How can a small helical protein grip a surface that mixes exposed hydrocarbon with acidic and polar side chains? Covering the greasy parts is favorable, but polar groups that lose their water need new partners. The target is a response regulator receiver domain-containing protein from Pelagibacterium luteolum, and the binder is an 87-residue minibinder.

Target: MIRVLYVEDESLLAISVEEVMESEGYRVQLAHDGDEGLELASSFNPQIIVTDYMMPRLDGLSMVRKLREAGVTVPVIVTTAVPEESLSPELQEQYDIYLGKPFTDAEIIDALRRFNVTV

Starting binder: SLSREERIEILAEELREELRKRGVNVDDKTIKKLAKAMVLFVEKVKSGSDDVSHLARKLRMILREARENGFPEDIVLAELIKEILKQ

The two are predicted to dock like this:
């Protein structure tokens, strides 16, 4: 099973979206903030990271930058209500797919499938 | 057998009744979201498809969101235990 780390501070959304991903054959671990995301990235060893951008203390793209600096190169989907065109080029380098909030079940699954379609 | 959607609606109504008994008001959108997350959590517990550490994290996430929205955590815990113990 493809391992997905899902970093999302809206807890009830996170649990609902986790179920959608698992129903499509992904193995998911939830992190409720960027610091927990950093910890789980090493212990869970994800193959894909899905992260919210705007989170308190450590935002999702700053989390990804730290992971990249530590040698983590896995594909990243950023989920956010912040329009993509408003993100600096430096921030846009941190993710591979942008997924605007609100997103549908199909949209998150289609985004995941773009990296790896093997289950 | 009840569908997941039916279980969510039943649990949401049970939560509304418990809040009413306590005299606590919580936004209905929050009650519905909480009921959904609780049903999904119970399904993972009963199926054994999730490891203990991840279940513990999800439980903490549910309780934190309840607290942040003024939902009494003891009601959430009681309803989760009740649902887990159902045959």
């Amino acid at each position: 099973m493809i391992r997905v780390l899902y970093v999302e501070d809206e807890s009830l959304l996170a649990i609902s979206v986790e179920e959608v991903m698992e129903s499509e054959g992904y193995r998911v671990q939830l992190a409720h903030d960027g610091d927990e995301g950093l910890e789980l990235a090493s212990s869970f060893n994800p193959q894909i990271i899905v992260t919210d951008y705007m989170m308190p203390r450590l935002d999702g793209l700053s989390m990804v930058r730290k992971l990249r600096e530590a040698g983590v190169t896995v594909p990243v989907i950023v989920t956010t209500a912040v329009p993509e065109e408003s993100l600096s080029p430096e921030l846009q380098e941190q993710y591979d797919i942008y997924l605007g909030k609100p997103f549908t079940d199909a949209e998150i699954i289609d985004a995941l499938r773009r990296f790896n379609v093997t289950v | 057998s009840l569908s997941r959607e039916e279980r969510i609606e039943i649990l949401a109504e049970e939560l509304r009744e418990e809040l009413r008994k306590r005299g606590v008001n919580v936004d209905d959108k929050t009650i519905k979201k909480l009921a959904k997350a609780m049903v999904l959590f119970v399904e993972k517990v009963k199926s054994g498809s999730d490891d203990v550490s991840h279940l513990a994290r999800k439980l903490r996430m549910i309780l934190r969101e309840a607290r942040e929205n003024g939902f009494p955590e003891d009601i959430v815990l009681a309803e989760l235990i009740k649902e887990i113990l159902k045959q």

Binder helices 2 and 3 initially cover target L12 and I15, with target S11, S16, H32 and several glutamates around them. All structures and outcomes here are computed, with no affinity measurements behind them.

## Position 51

Problem: What happens with D to N at position 51, in a binder loop?

Solution: Predicted binding is weaker. D51 hydrogen-bonds to target Q29, whereas N51 has no lasting partner. Binder H54 and R57 also lose Q29, suggesting that the aspartate helps position this edge. D51 stays.

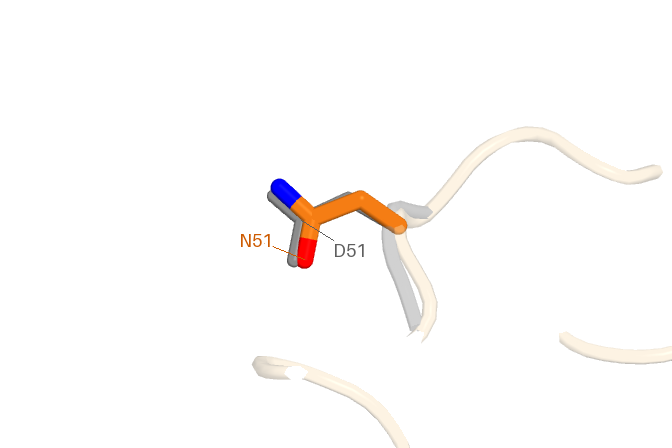
D to N at position 51, with the old binder overlaid on the new pose, the old side chain gray, the new orange, and no target residue (otherwise blue) close enough to draw. Here and below, any dashes link polar atoms that lie close in one sampled model; the description keeps to bonds found in a majority of the models.

## Positions 7, 32, 33 and 68

Problem: How does the binder fare with R to K at position 7, K to Q at 32, K to M at 33 and E to Q at 68?

Solution: Predicted affinity is higher, and all four swaps carry forward. Only position 33, in helix 2, steadily touches the target, meeting L12 before and after. Uncharged methionine plausibly suits that leucine better, though no swap is tested alone.

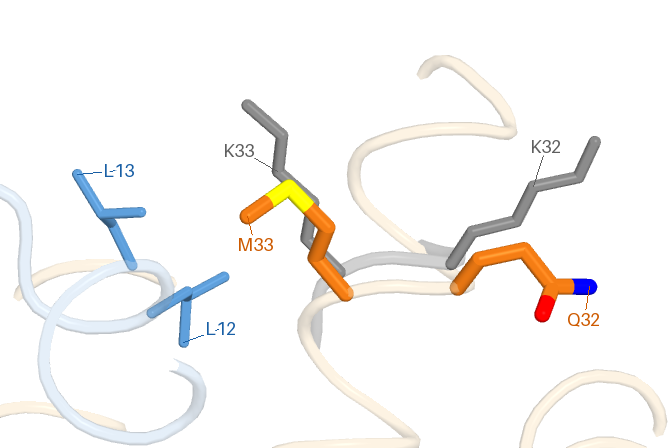
K to M at position 33 and K to Q at 32, with target L12 and L13.

## Positions 61, 65 and 81

Problem: What follows from M to T at position 61 and E to G at 65, in helix 3, plus I to A at 81?

Solution: The modelled interface improves, making this the best design so far. T61 keeps target S11 and H32 and trades L30 for I15. G65 gives up glutamate's hydrogen bond to the target S11 backbone, but binder Q68 now bonds to the target D9 backbone. Smaller side chains may let helix 3 settle differently; position 81 makes no steady contact.

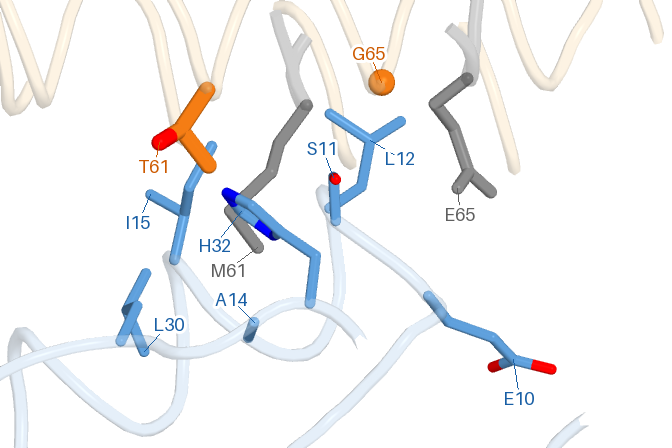
M to T at position 61 and E to G at 65, with target S11, L12, I15 and H32.

## Positions 40, 61, 64 and 69

Problem: What about L to H at position 40, T to L at 61, R to K at 64 and N to H at 69?

Solution: Computed binding goes down sharply. H40 and H69 gain hydrogen bonds to target E19 and E10, respectively. However, L61 loses target S11 and H32, K64 lacks arginine's hydrogen bonds, and binder K44 and K58 lose salt bridges. The losses apparently outweigh the gains.

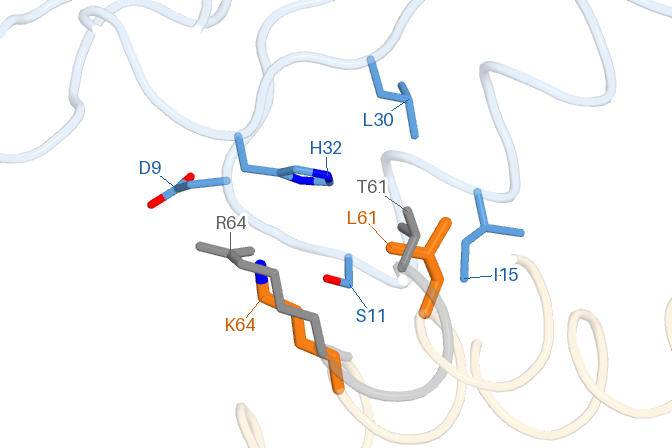
T to L at position 61 and R to K at 64, with target D9, S11, I15 and H32.

## Position 33

Problem: What does M to V at position 33 do?

Solution: It is expected to reduce affinity. Methionine spans target L12 and L13, while shorter valine reaches only L12, and binder K36 loses its hydrogen bond to target S16. Nonpolar reach seems to matter, so M33 stays.

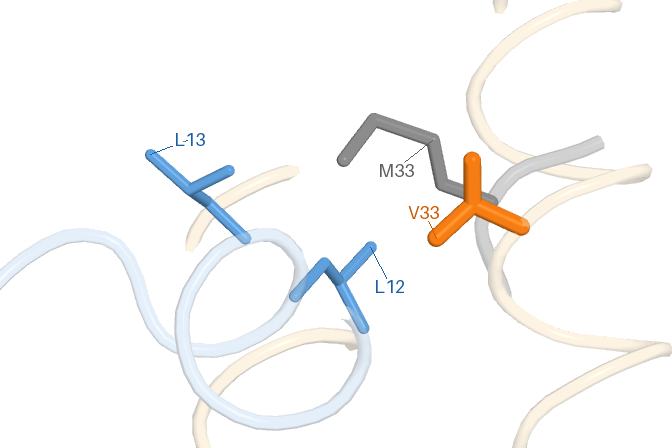
M to V at position 33, with target L12 and L13.

## Positions 33, 36, 68 and 69

Problem: Where do M to R at position 33, K to M at 36, Q to N at 68 and N to Y at 69 lead?

Solution: Predicted binding is much weaker. R33 loses target L13, and M36 cannot replace lysine's hydrogen bond to target S16. Shorter N68 drops glutamine's bonds to the target backbone at D9 and S11. Y69 gains a bond to target E10, apparently too little compensation.

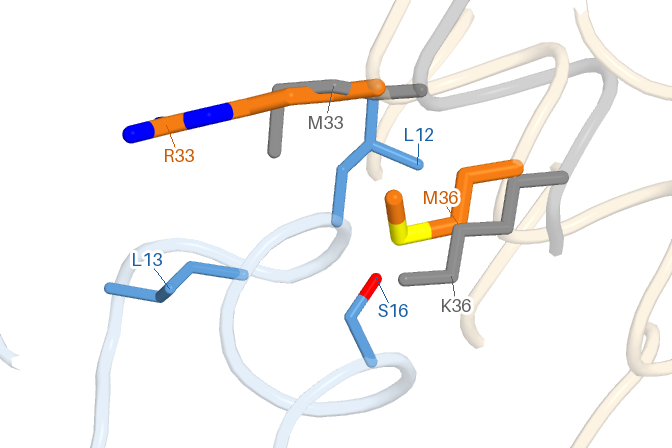
M to R at position 33 and K to M at 36, with target L12, L13 and S16.

## Positions 37, 61 and 68

Problem: What comes of A to Q at position 37, T to S at 61 and Q to N at 68?

Solution: Predicted affinity is far lower, and the binder cannot be placed reliably. A37 and T61 previously touched target I15. Glutamine might crowd that residue, while serine lacks threonine's methyl group, but the cause remains uncertain.

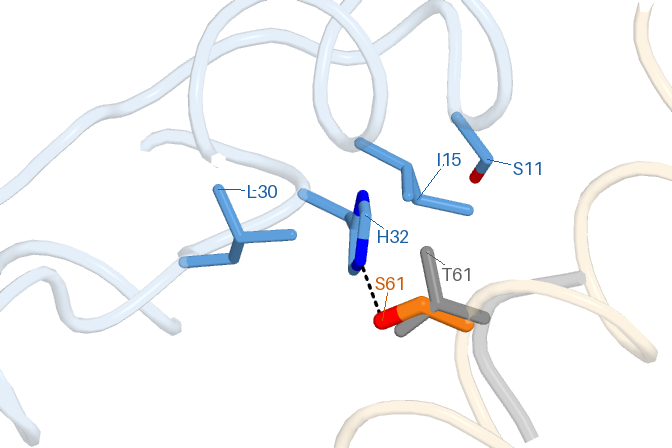
T to S at position 61, with target S11, I15, L30 and H32.

## Positions 58, 64 and 68

Problem: How does helix 3 take K to Y at position 58, R to Q at 64 and Q to L at 68?

Solution: The modelled interface deteriorates greatly, leaving no trustworthy arrangement. These swaps remove the lysine paired with target E18 and E22 and both side chains bonded to target D9 and S11. Their separate costs are unknown.

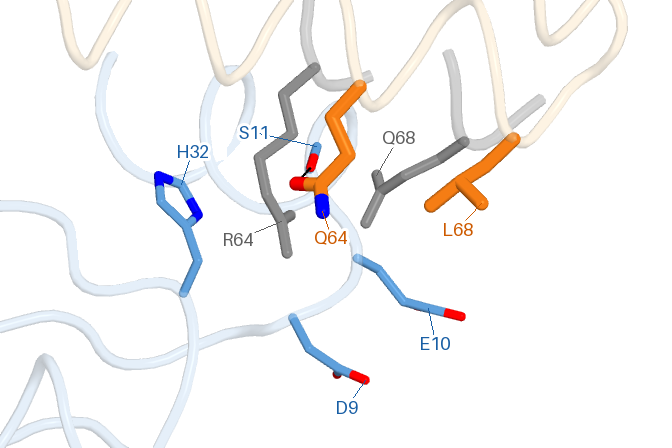
R to Q at position 64 and Q to L at 68, with target D9, E10, S11 and H32.

## Positions 34, 40 and 64

Problem: What results from L to K at position 34, L to F at 40 and R to K at 64?

Solution: Computed binding falls steeply, and the docking is unresolved. The leucines previously met target L12 and E19, respectively. Added charge, extra bulk or the missing arginine could each contribute.

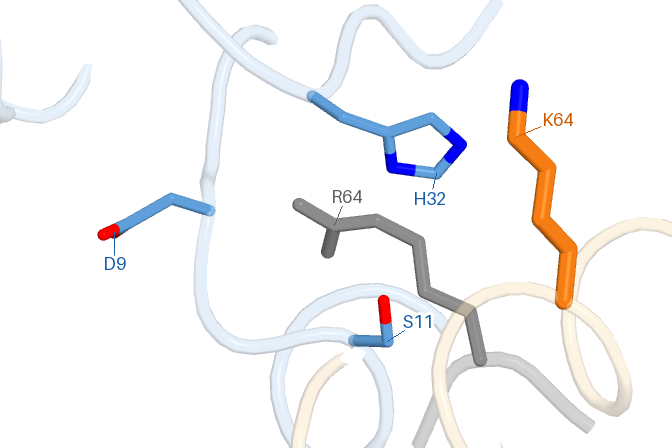
R to K at position 64, overlaid on the earlier pose, with target D9, S11 and H32.

## Position 64

Problem: What does R to K at position 64 do alone?

Solution: Predicted binding is weaker. Arginine hydrogen-bonds to target S11 and the D9 backbone and lies against H32; lysine merely rests against S11. Binder A37 and I62 also lose target I15. Since charge is unchanged, arginine's flat guanidinium group probably makes the difference, and R64 stays.

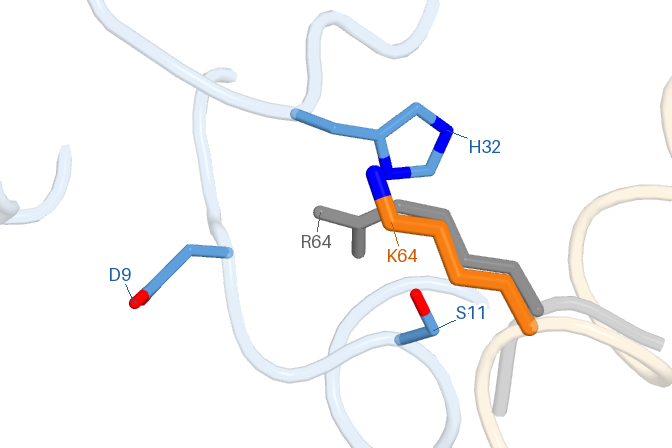
R to K at position 64, with target D9, S11 and H32.

## Positions 36, 57, 62 and 65

Problem: What is the effect of K to P at position 36, R to M at 57, I to F at 62 and G to V at 65?

Solution: Together they are expected to reduce affinity greatly, and no dependable complex emerges. Proline removes the lysine bonded to target S16 and may distort helix 2. F62 and V65 could crowd target I15 and L12.

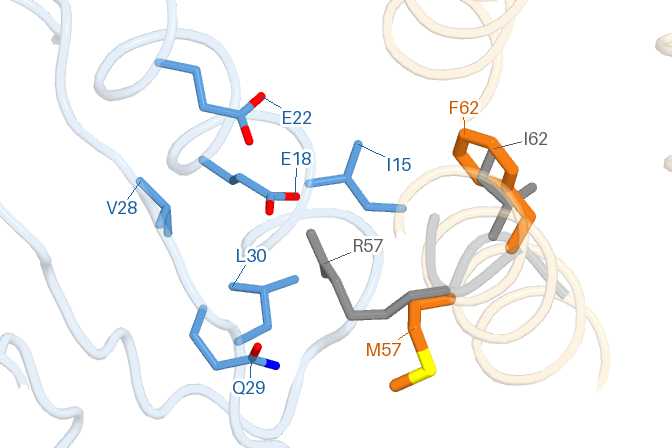
R to M at position 57 and I to F at 62, overlaid on the earlier pose, with target I15, E18, E22 and Q29.

## Positions 36, 57, 62 and 68

Problem: How about K to Y at position 36, R to W at 57, I to K at 62 and Q to N at 68?

Solution: Predicted affinity drops a long way, with the binder's placement uncertain. K62 puts charge where isoleucine met target I15, and the side chains bonded to target S16, D9 and S11 at positions 36 and 68 are replaced. No single cause can be identified.

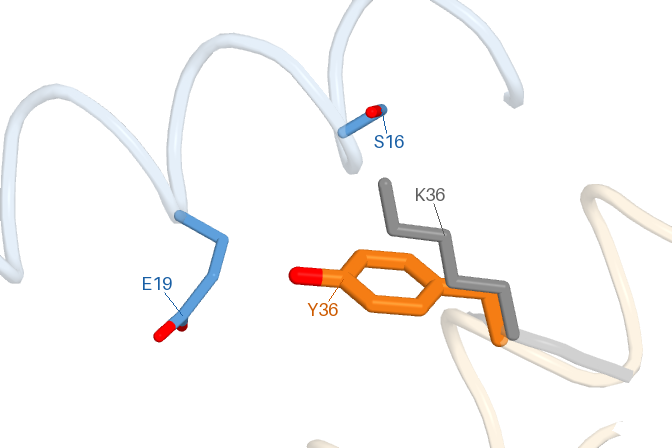
K to Y at position 36, overlaid on the earlier pose, with target S16 and E19.

## Position 40

Problem: What changes with L to I at position 40, in helix 2?

Solution: This swap is expected to enhance affinity and is kept. Both isomers lie against target E19. Binder K58 gains target I15, but binder K36, A37 and K44 lose contacts. The contacts do not readily explain the gain.

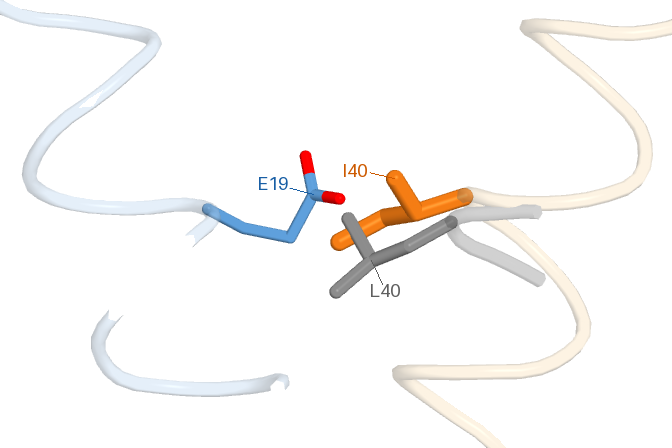
L to I at position 40, with target E19.

## Positions 34, 44, 62 and 65

Problem: What do L to I at position 34, K to F at 44, I to M at 62 and G to A at 65 produce?

Solution: Computed binding goes down considerably. A65 sits closer to target S11 and L12, but I34 only grazes L12 and M62 only skims I15. F44 forfeits lysine's salt bridge to target E19, plausibly a poor trade beside an acidic surface.

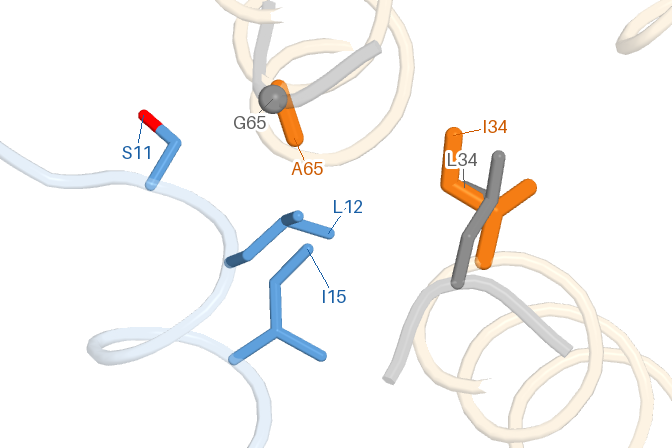
G to A at position 65 and L to I at 34, with target S11, L12 and I15.

## Positions 34, 61, 68 and 77

Problem: What happens with L to F at position 34, T to Y at 61, Q to E at 68 and L to K at 77?

Solution: Predicted binding is far weaker. F34 retains target L12, and Y61 extends to target A14, L30 and the H32 backbone. Yet E68 loses glutamine's backbone bonds and brings negative charge near target D9, while binder R64 loses its bond to target S11. K77, away from the interface, might disturb the fold.

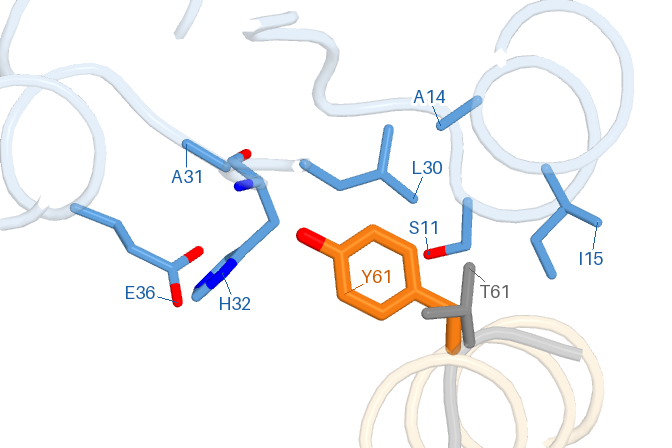
T to Y at position 61, with target S11, A14, I15, L30 and H32.

## Positions 34, 54, 58 and 62

Problem: What follows from L to Q at position 34, H to D at 54, K to L at 58 and I to V at 62?

Solution: The modelled interface improves, and these swaps are kept. Q34 still meets target L12, and position 54 remains without a steady partner. L58 surrenders salt bridges to target E18, E19 and E22 but keeps I15, which V62 now joins. Binder R4 pairs with target E19, and K36 regains target S16. Nonpolar cover over I15 may outweigh exposed salt bridges, though the swaps share the credit.

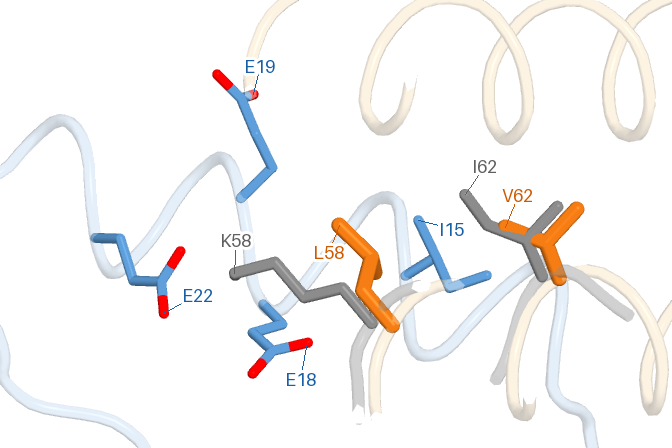
K to L at position 58 and I to V at 62, with target I15, E18, E19 and E22.

## What this target wants

That last design is the best overall, with a confidently modelled interface and far stronger predicted binding than the start.

Final binder: SLSREEKIEILAEELREELRKRGVNVDDKTIQMQAKAMVIFVEKVKSGSDDVSDLARLLRTVLRGARQNGFPEDIVLAELAKEILKQ

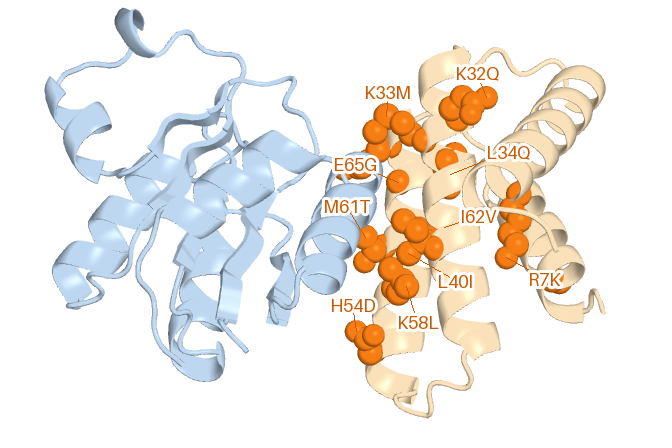
The final complex, target pale blue and binder pale orange, with side chains changed from the start as orange spheres.

The predictions favor compact, largely nonpolar cover over target I15, from binder A37, I40, L58, T61 and V62, and a long nonpolar M33 across target L12 and L13. They favor arginine at 64, hydrogen-bonding to target D9 and S11, accompanied by Q68 reaching the same stretch of backbone. Around the rim, binder R4, K44 and R57 pair with target E19, E22 and E18, respectively, and K36 bonds to target S16.

Single swaps argue against valine at 33, asparagine at 51 and lysine at 64, and for isoleucine over leucine at 40. Grouped swaps suggest, less firmly, avoiding bulky or charged side chains beside target I15 and replacements for Q68.